An arginine on one of the target's helices stands out at this site, ringed by acidic side chains from the binder. The target is an integration host factor-like helix-two turn-helix domain-containing protein from Micrococcaceae, and the binder is an 84-residue minibinder.

Target sequence: MALKELTSEEREAARSKALQARTARADLKESFRAGKTTLQSVFETADVDDAIGRMRTVDLLQTLQGVGEVRAAKIMETCGISPNRRLRGLGRRQREALIAYIGR

Starting binder: SYLEKSVDSMIKRFPKHKKKLEKIKKRIKDDPEPYMDDHLDDLVDFAEENLPDEERKELIEELYDIAAYYYIYGVAGMEALPNQ

Modelled complex:
Amino acid sequence: MALKELTSEEREAARSKALQARTARADLKESFRAGKTTLQSVFETADVDDAIGRMRTVDLLQTLQGVGEVRAAKIMETCGISPNRRLRGLGRRQREALIAYIGR
Amino acid sequence: SYLEKSVDSMIKRFPKHKKKLEKIKKRIKDDPEPYMDDHLDDLVDFAEENLPDEERKELIEELYDIAAYYYIYGVAGMEALPNQ
Repeated sequence: MALKELTSEEREAARSKALQARTARADLKESFRAGKTTLQSVFETADVDDAIGRMRTVDLLQTLQGVGEVRAAKIMETCGISPNRRLRGLGRRQREALIAYIGR
Repeated sequence: SYLEKSVDSMIKRFPKHKKKLEKIKKRIKDDPEPYMDDHLDDLVDFAEENLPDEERKELIEELYDIAAYYYIYGVAGMEALPNQ
């Protein structure tokens, strides 16, 4: 199926939504890195905000000091979380395990 | 996928950043979920961290244009595109 060209209004509206979502993710990651929000609060936001809910768990963990891609993957494995799981997709037990492991 | 092919084009444009771009491509390939937001983040981050002003601005414009198409047509619509 060939895609039609977007109108300027369609393009700009869609681009604005993508930017807003990216800004929301960056703001939350910085707050989490700085210790200004808890992991429990992050999960609560993930349940009601699509931009946060679609964030990869591994990307959130990498905001923590000393946690790179390898360590984030090991933390997730220990908590029973599959590598590509997004924040909203974490079940109650997985969320509790991650909160306990991270300690905040 | 359309996004993977877009990254292949970026590798041809920026061969000295091939390793970084291939890592992003692998994340896309390993994540068949239709949500493209965090892959867009990976690519915009790449542009901001690695490219000088003119190349950075040009790529970011293209990336948000791609994101707009994904927002409107979804993953299924974008996968219907012919190989470019």

That arginine is Arg22, which faces Asp41, Asp45 and Glu48 on binder helix 3. The preceding binder loop meets target Arg54 and Arg86, while binder helix 4 runs along the target from Leu19 toward Leu3. All structures and outcomes here are computed predictions, and real binding may differ. Each round modifies the parent sequence, meaning the best design so far.

## Round 1: Leu81→Phe

Binder Leu81, in the C-terminal loop, rests against target Leu3. With Leu81→Phe, predicted affinity rises, and the variant becomes the parent sequence. The ring keeps Leu3 and reaches target Met1, while binder Ala68 gains contact with target Ala14. Extra nonpolar contact may explain the gain in this pose.

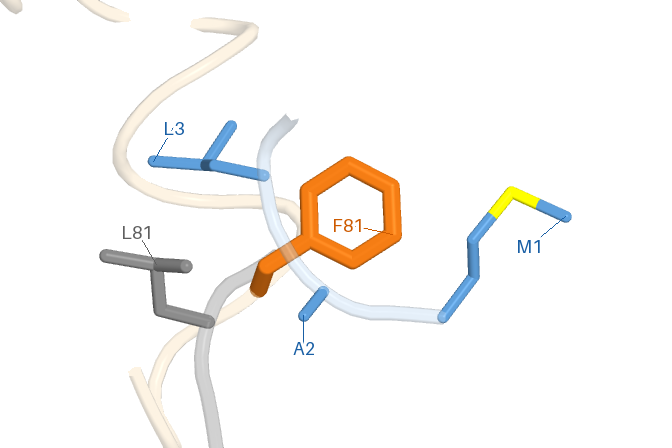
Leu81→Phe, with the old side chain gray, the new one orange, and target Met1, Ala2 and Leu3 blue. Dashes in these pictures mark polar contacts in a single prediction; a bond that most other predictions lack is treated as absent in the text.

## Round 2: Ala68→Val

Ala68→Val enlarges the helix 4 residue lying against target Ala14. The predicted loss is large, and alanine stays. No reliable placement of the binder emerges, so the cause is uncertain, but a branched side chain may not fit where the two helices come so close.

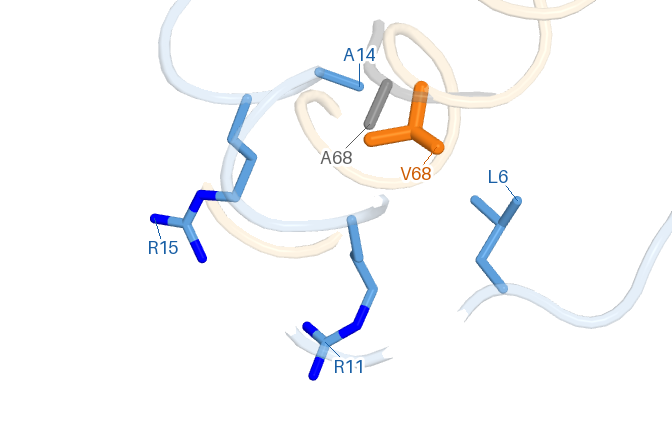
Ala68→Val beside target Leu6, Arg11, Ala14 and Arg15.

## Round 3: Asp37→Leu and Phe81→Ile

Binder Asp37, in helix 3, forms salt bridges with target Arg25 and Arg54, and Phe81 touches target Met1 and Leu3. Making Asp37→Leu and Phe81→Ile together leaves predicted affinity about level, and neither change is kept. Leu37 finds no lasting partner, and Ile81 touches only Leu3. New contacts elsewhere, including a salt bridge from binder Asp31 to target Arg56, may offset the losses.

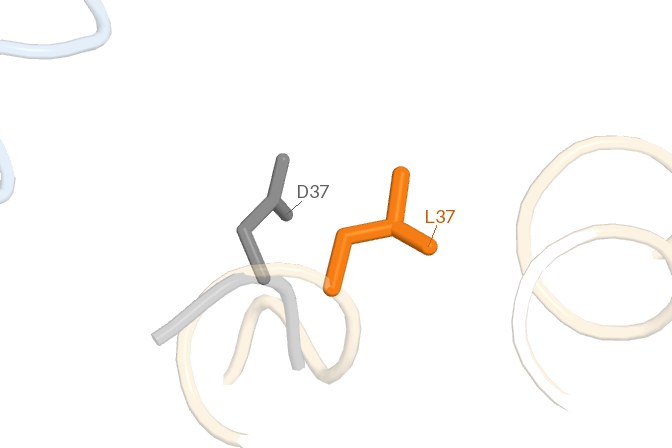
Asp37→Leu, with the old binder laid onto the new pose and no target residue near enough to draw.

## Round 4: Asp38→Ser and Tyr70→Phe

Asp38→Ser removes a helix 3 charge that pairs with target Arg56 and Arg86 but also lies near target Asp59. Tyr70→Phe alters a helix 4 residue with no consistent target contact. The variant scores above the parent sequence, and both changes are carried forward.

Ser38 sits against Arg56, while Phe70 still has no regular partner. Relief of repulsion from Asp59 plausibly outweighs the lost salt bridges, though this round cannot separate the two changes.

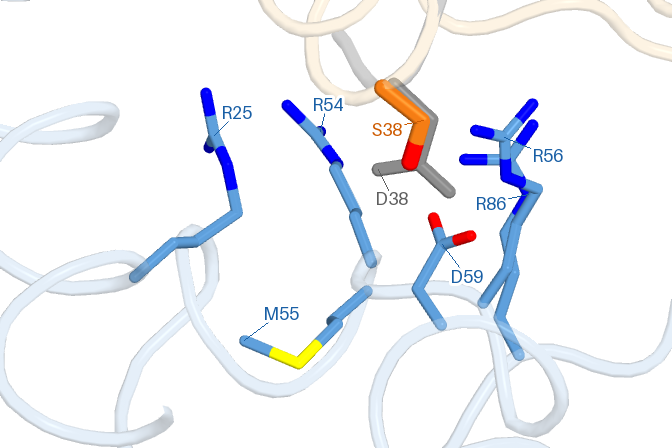
Asp38→Ser among target Arg25, Arg54, Met55, Arg56, Asp59 and Arg86.

## Round 5: Glu48→Val and Ala67→Gly

Glu48→Val replaces a helix 3 acid paired with target Arg22, and Ala67→Gly trims a helix 4 residue that grazes target Ala18. Predicted affinity falls steeply, so both are dropped. Neither new residue holds a target contact, and binder Tyr73 loses target Leu3 and Lys4. The missing salt bridge could be responsible, as could the poorer helix-forming tendency of valine and glycine.

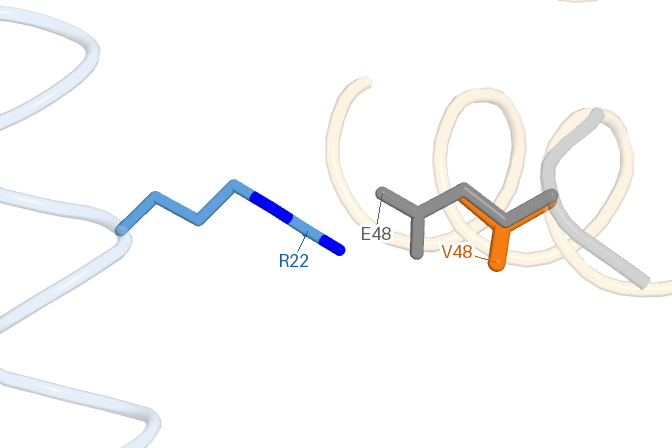
Glu48→Val next to target Arg22.

## Round 6: Asp30→Ser and Asp42→Glu

Binder Asp30, in helix 2, has a backbone hydrogen bond with target Asn84, and Asp42, in helix 3, pairs with target Arg56. The combination of Asp30→Ser and Asp42→Glu is inferior by the score and is set aside. Each new residue only brushes the old partner. Glutamate preserves the charge, so its extra length may suit the salt bridge poorly, but either change could account for the loss.

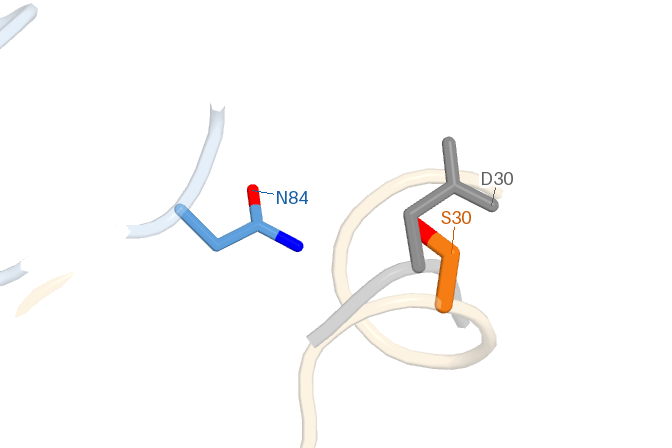
Asp30→Ser next to target Asn84.

## Round 7: Leu40→Met and Phe81→Leu

Leu40→Met changes a helix 3 residue in glancing contact with target Ala18 and Arg22. Phe81→Leu restores the original loop residue in place of a ring that by now touches only target Leu3. The result is a predicted gain and a new parent sequence.

Leu81 keeps Leu3, and Met40 has no persistent target contact. Elsewhere, binder Glu33 gains a salt bridge with target Arg85, and Tyr35 a backbone hydrogen bond with target Arg86. The binder may settle differently, but contacts at the changed positions do not explain the gain.

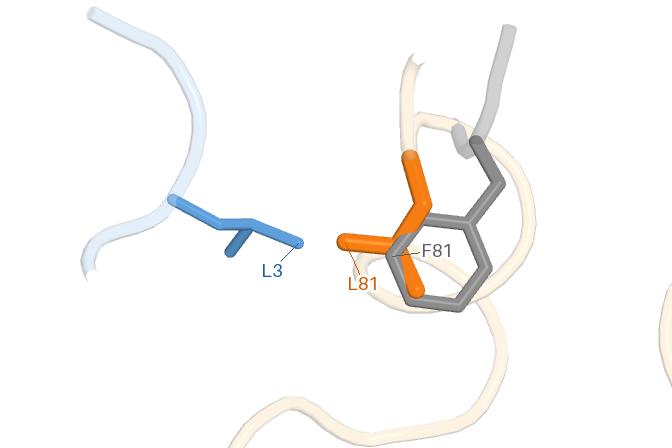
Phe81→Leu beside target Leu3.

## Round 8: Tyr35→Ala and Asp37→Glu

Tyr35→Ala removes a loop ring lying against target Arg54 and Arg86, while Asp37→Glu lengthens the acid paired with Arg54. This design scores far below the parent sequence and is discarded. Glu37 forms salt bridges with target Arg25 and Arg54, but Ala35 hardly reaches Arg86, and binder Pro32 and Glu33 lose contacts too. The ring may help seat the whole loop, although its effect is not isolated.

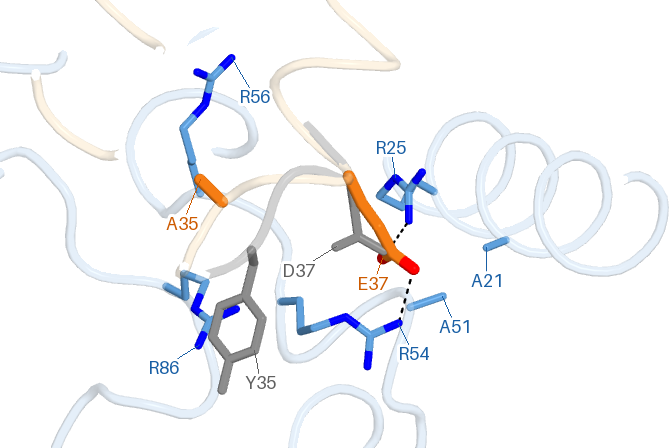
Tyr35→Ala and Asp37→Glu near target Arg25, Arg54, Arg56 and Arg86.

## Round 9: Asp65→Met

On binder helix 4, Asp65 bridges target Arg11 and Arg15. Asp65→Met alone brings a large predicted loss, so aspartate remains. Methionine leans on Arg11 but cannot pair with either charge, which suggests that this position needs an acid more than it needs nonpolar surface.

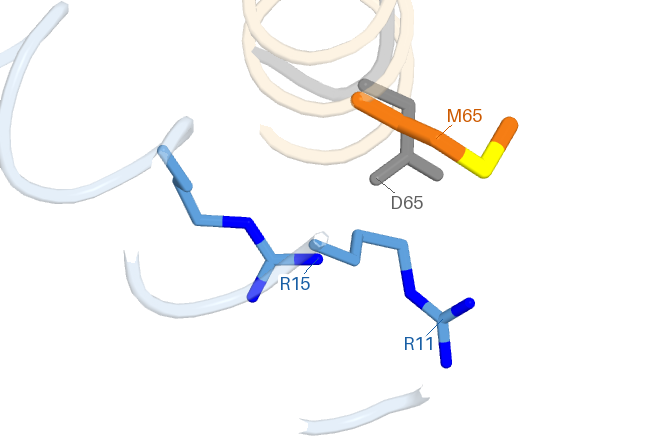
Asp65→Met with target Arg11 and Arg15.

## Round 10: Ser38→Asp and Tyr64→Glu

Ser38→Asp returns an acid to the position touching target Arg56, and Tyr64→Glu replaces a helix 4 ring spread over target Arg15, Ala18 and Leu19. Predicted affinity falls sharply, and the parent sequence stands. The modelled complex is too uncertain to show contacts. Lost aromatic packing and renewed repulsion from target Asp59 are both plausible causes.

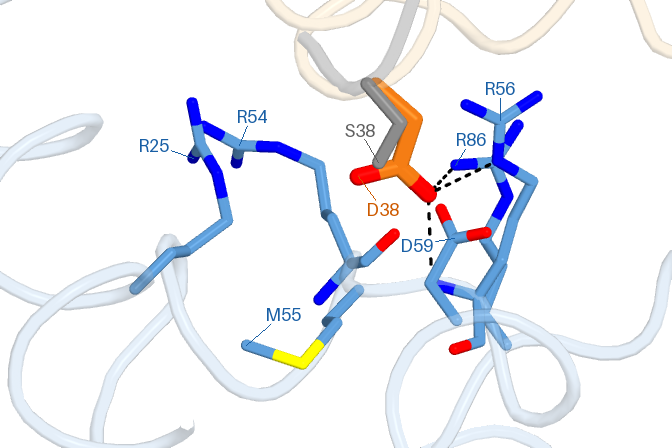
Ser38→Asp amid target Arg25, Arg54, Met55, Arg56, Asp59 and Arg86.

## Round 11: Lys23→His and Tyr71→Glu

Binder Lys23, in helix 2, pairs with target Glu69, and Tyr71, in helix 4, lies on target Ala14 and Lys17. With Lys23→His and Tyr71→Glu, the design scores about the same and is not adopted. His23 hydrogen-bonds to Glu69, while Glu71 retains the packing and adds a salt bridge to Lys17. Both positions may be tolerant, or the two effects may cancel.

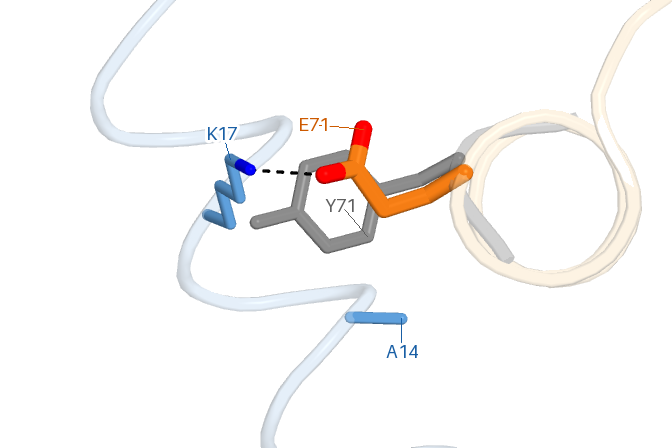
Tyr71→Glu beside target Ala14 and Lys17.

## Round 12: Val44→Pro and Tyr73→Thr

Val44→Pro alters a helix 3 residue pressed against target Arg22, and Tyr73→Thr shrinks a helix 4 residue covering target Leu3 and Leu6. The pair is far inferior by the score and goes no further. No dependable bound arrangement is found. Proline lacks the amide hydrogen a helix relies on and may distort helix 3, while threonine is probably too short to cover the leucines.

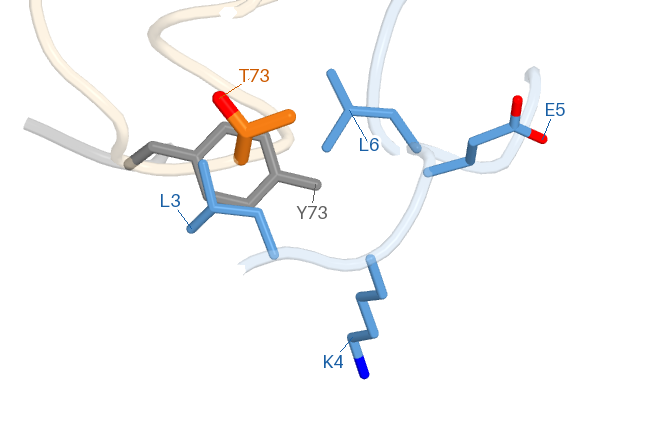
Tyr73→Thr near target Leu3, Lys4, Glu5 and Leu6, with the variant laid onto the earlier design's pose.

## Round 13: Asp41→Val and Leu81→Ala

Binder Asp41, in helix 3, links target Arg22 and Arg25 through salt bridges, and Leu81 touches target Leu3. A large predicted loss follows Asp41→Val and Leu81→Ala, and neither is retained. The binder cannot be placed with confidence. Valine presumably leaves the arginines less well compensated, though reduced packing at Leu3 may also contribute.

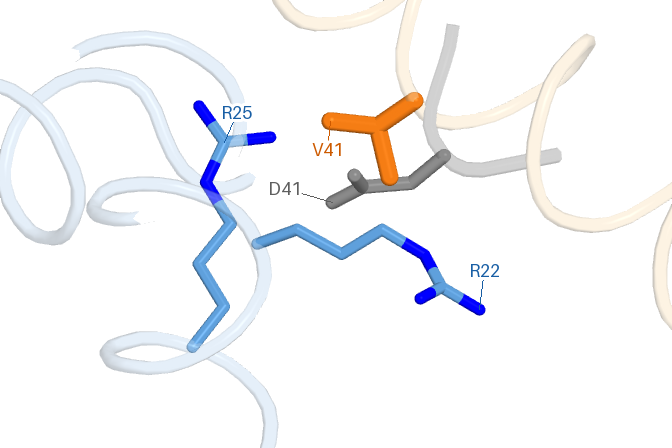
Asp41→Val with target Arg22 and Arg25.

## Round 14: Asp37→Ile and Tyr73→Phe

Asp37→Ile removes the acid paired with target Arg54, and Tyr73→Phe takes the hydroxyl off the ring lying on target Leu3 and Leu6. The variant scores far below the parent sequence and is rejected. Neither new residue stays in touch with the target, and binder Pro32, Glu33 and Tyr35 lose interactions.

Since a nonpolar residue at position 37 came with little net change in round 3, charge loss alone is a doubtful explanation. Isoleucine's branching near the backbone or the missing hydroxyl may matter.

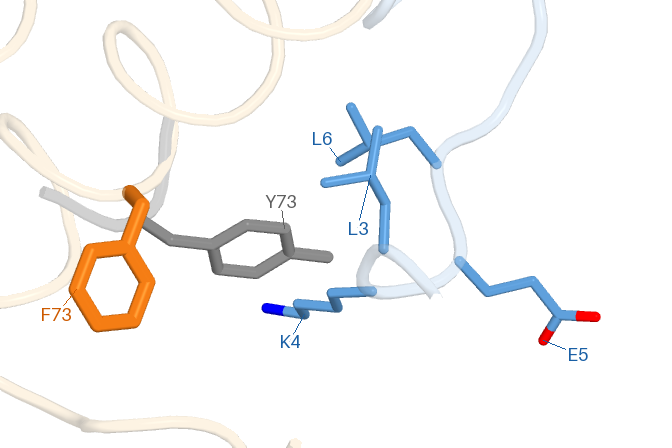
Tyr73→Phe beside target Leu3, Lys4, Glu5 and Leu6.

## Round 15: Tyr64→Arg

Tyr64→Arg puts a positive side chain where the binder's ring covers target Arg15, Ala18 and Leu19. Predicted affinity falls, and tyrosine is kept. Arg64 still touches Arg15, bringing like charges together, but no longer meets Ala18 or Leu19. Repulsion and lost nonpolar packing probably both count against it.

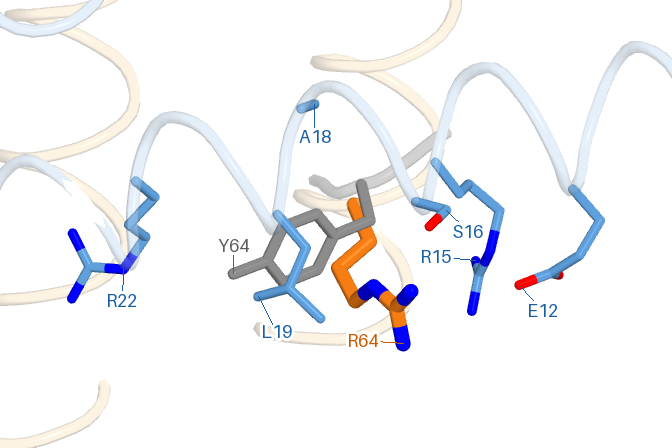
Tyr64→Arg among target Glu12, Arg15, Ser16, Ala18, Leu19 and Arg22.

## Round 16: Ser38→Tyr and Ala68→His

Ser38→Tyr and Ala68→His enlarge two small binder residues that touch target Arg56 and Ala14, respectively. By the score the design is far inferior, and the parent sequence is unchanged.

Tyr38 spreads over target Arg25, Arg54, Met55 and Arg56 and hydrogen-bonds to Asp59, while His68 meets target Leu6, Arg11 and Ala14. However, binder Asp31 and Glu33 lose contacts along target Asn84 to Arg86. Bulk at either position may shift the binder, so richer local contacts need not mean a better overall fit.

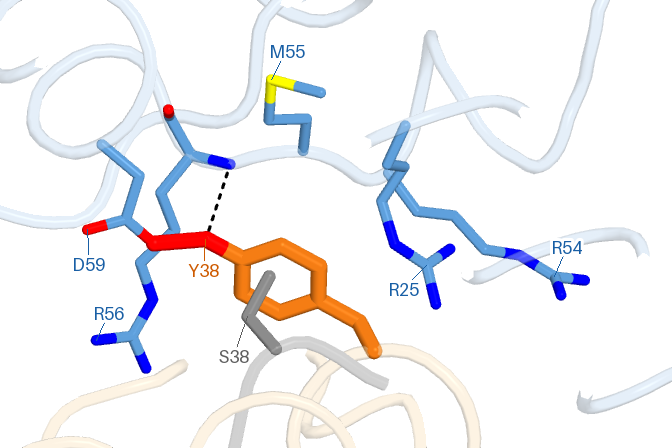
Ser38→Tyr with target Arg25, Arg54, Met55, Arg56 and Asp59.

## Round 17: Ser38→Asp

Here Ser38→Asp is the only change, at the binder position resting on target Arg56. The predicted loss is large, and serine stays. Aspartate regains salt bridges with target Arg56 and Arg86 but again lies close to Asp59, and the binder loop loses its salt bridge to target Arg85 and its backbone hydrogen bond with Arg86. This comparison isolates the advantage of serine, which likely comes from avoiding two adjacent negative charges.

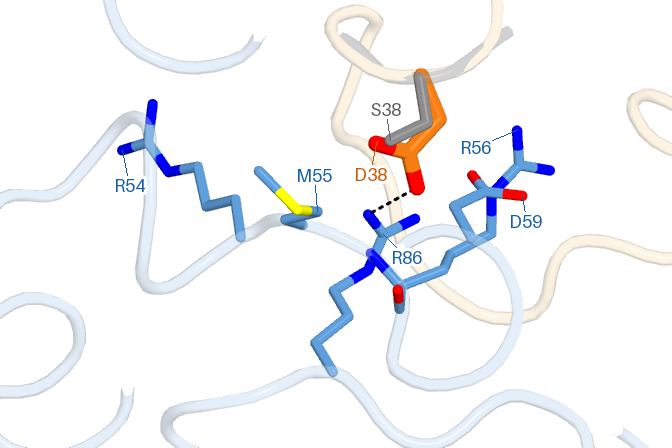
Ser38→Asp beside target Arg54, Met55, Arg56, Asp59 and Arg86.

## The resulting design

The best design is that of round 7, which scores far above the start and has a confidently predicted interface. It carries Asp38→Ser, Leu40→Met and Tyr70→Phe, with position 81 back at leucine. Of these three changes, only the serine is tested in isolation.

Final binder: SYLEKSVDSMIKRFPKHKKKLEKIKKRIKDDPEPYMDSHMDDLVDFAEENLPDEERKELIEELYDIAAYFYIYGVAGMEALPNQ

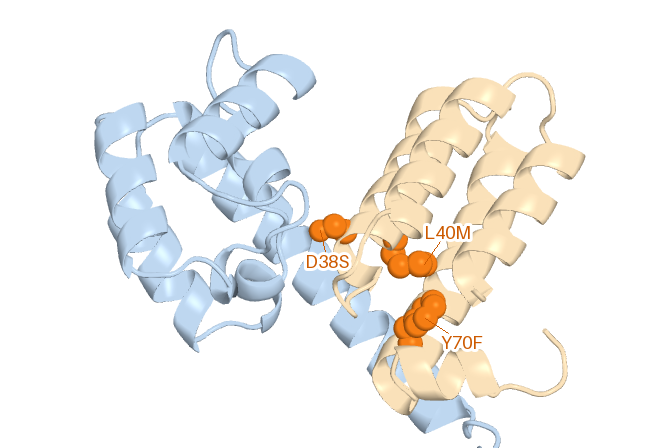
The whole final complex, with the target pale blue, the binder pale orange and side chains that differ from the start as orange spheres.

## What this target wants

The predictions favor acids facing the target's helical arginines. The clearest case is binder Asp65, opposite target Arg11 and Arg15. Binder Asp41 and Glu48, which join Asp45 around target Arg22, also appear useful, although that evidence comes from paired changes. Position 38 is different: despite the nearby arginines, small, neutral serine is preferred, probably because target Asp59 is close as well.

For packing, the predictions favor an aromatic ring at binder position 64, over target Arg15, Ala18 and Leu19, and a small alanine at 68, against target Ala14. More tentatively, they favor binder Tyr35 against target Arg54 and Arg86, binder Tyr73 over target Leu3 and Leu6, and a sizeable nonpolar residue at 81.

The changes they argue against are an acid at 38, a charged residue at 64, a nonpolar replacement at 65 and added bulk at 68. Proline or glycine within the contacting helices is probably best avoided too.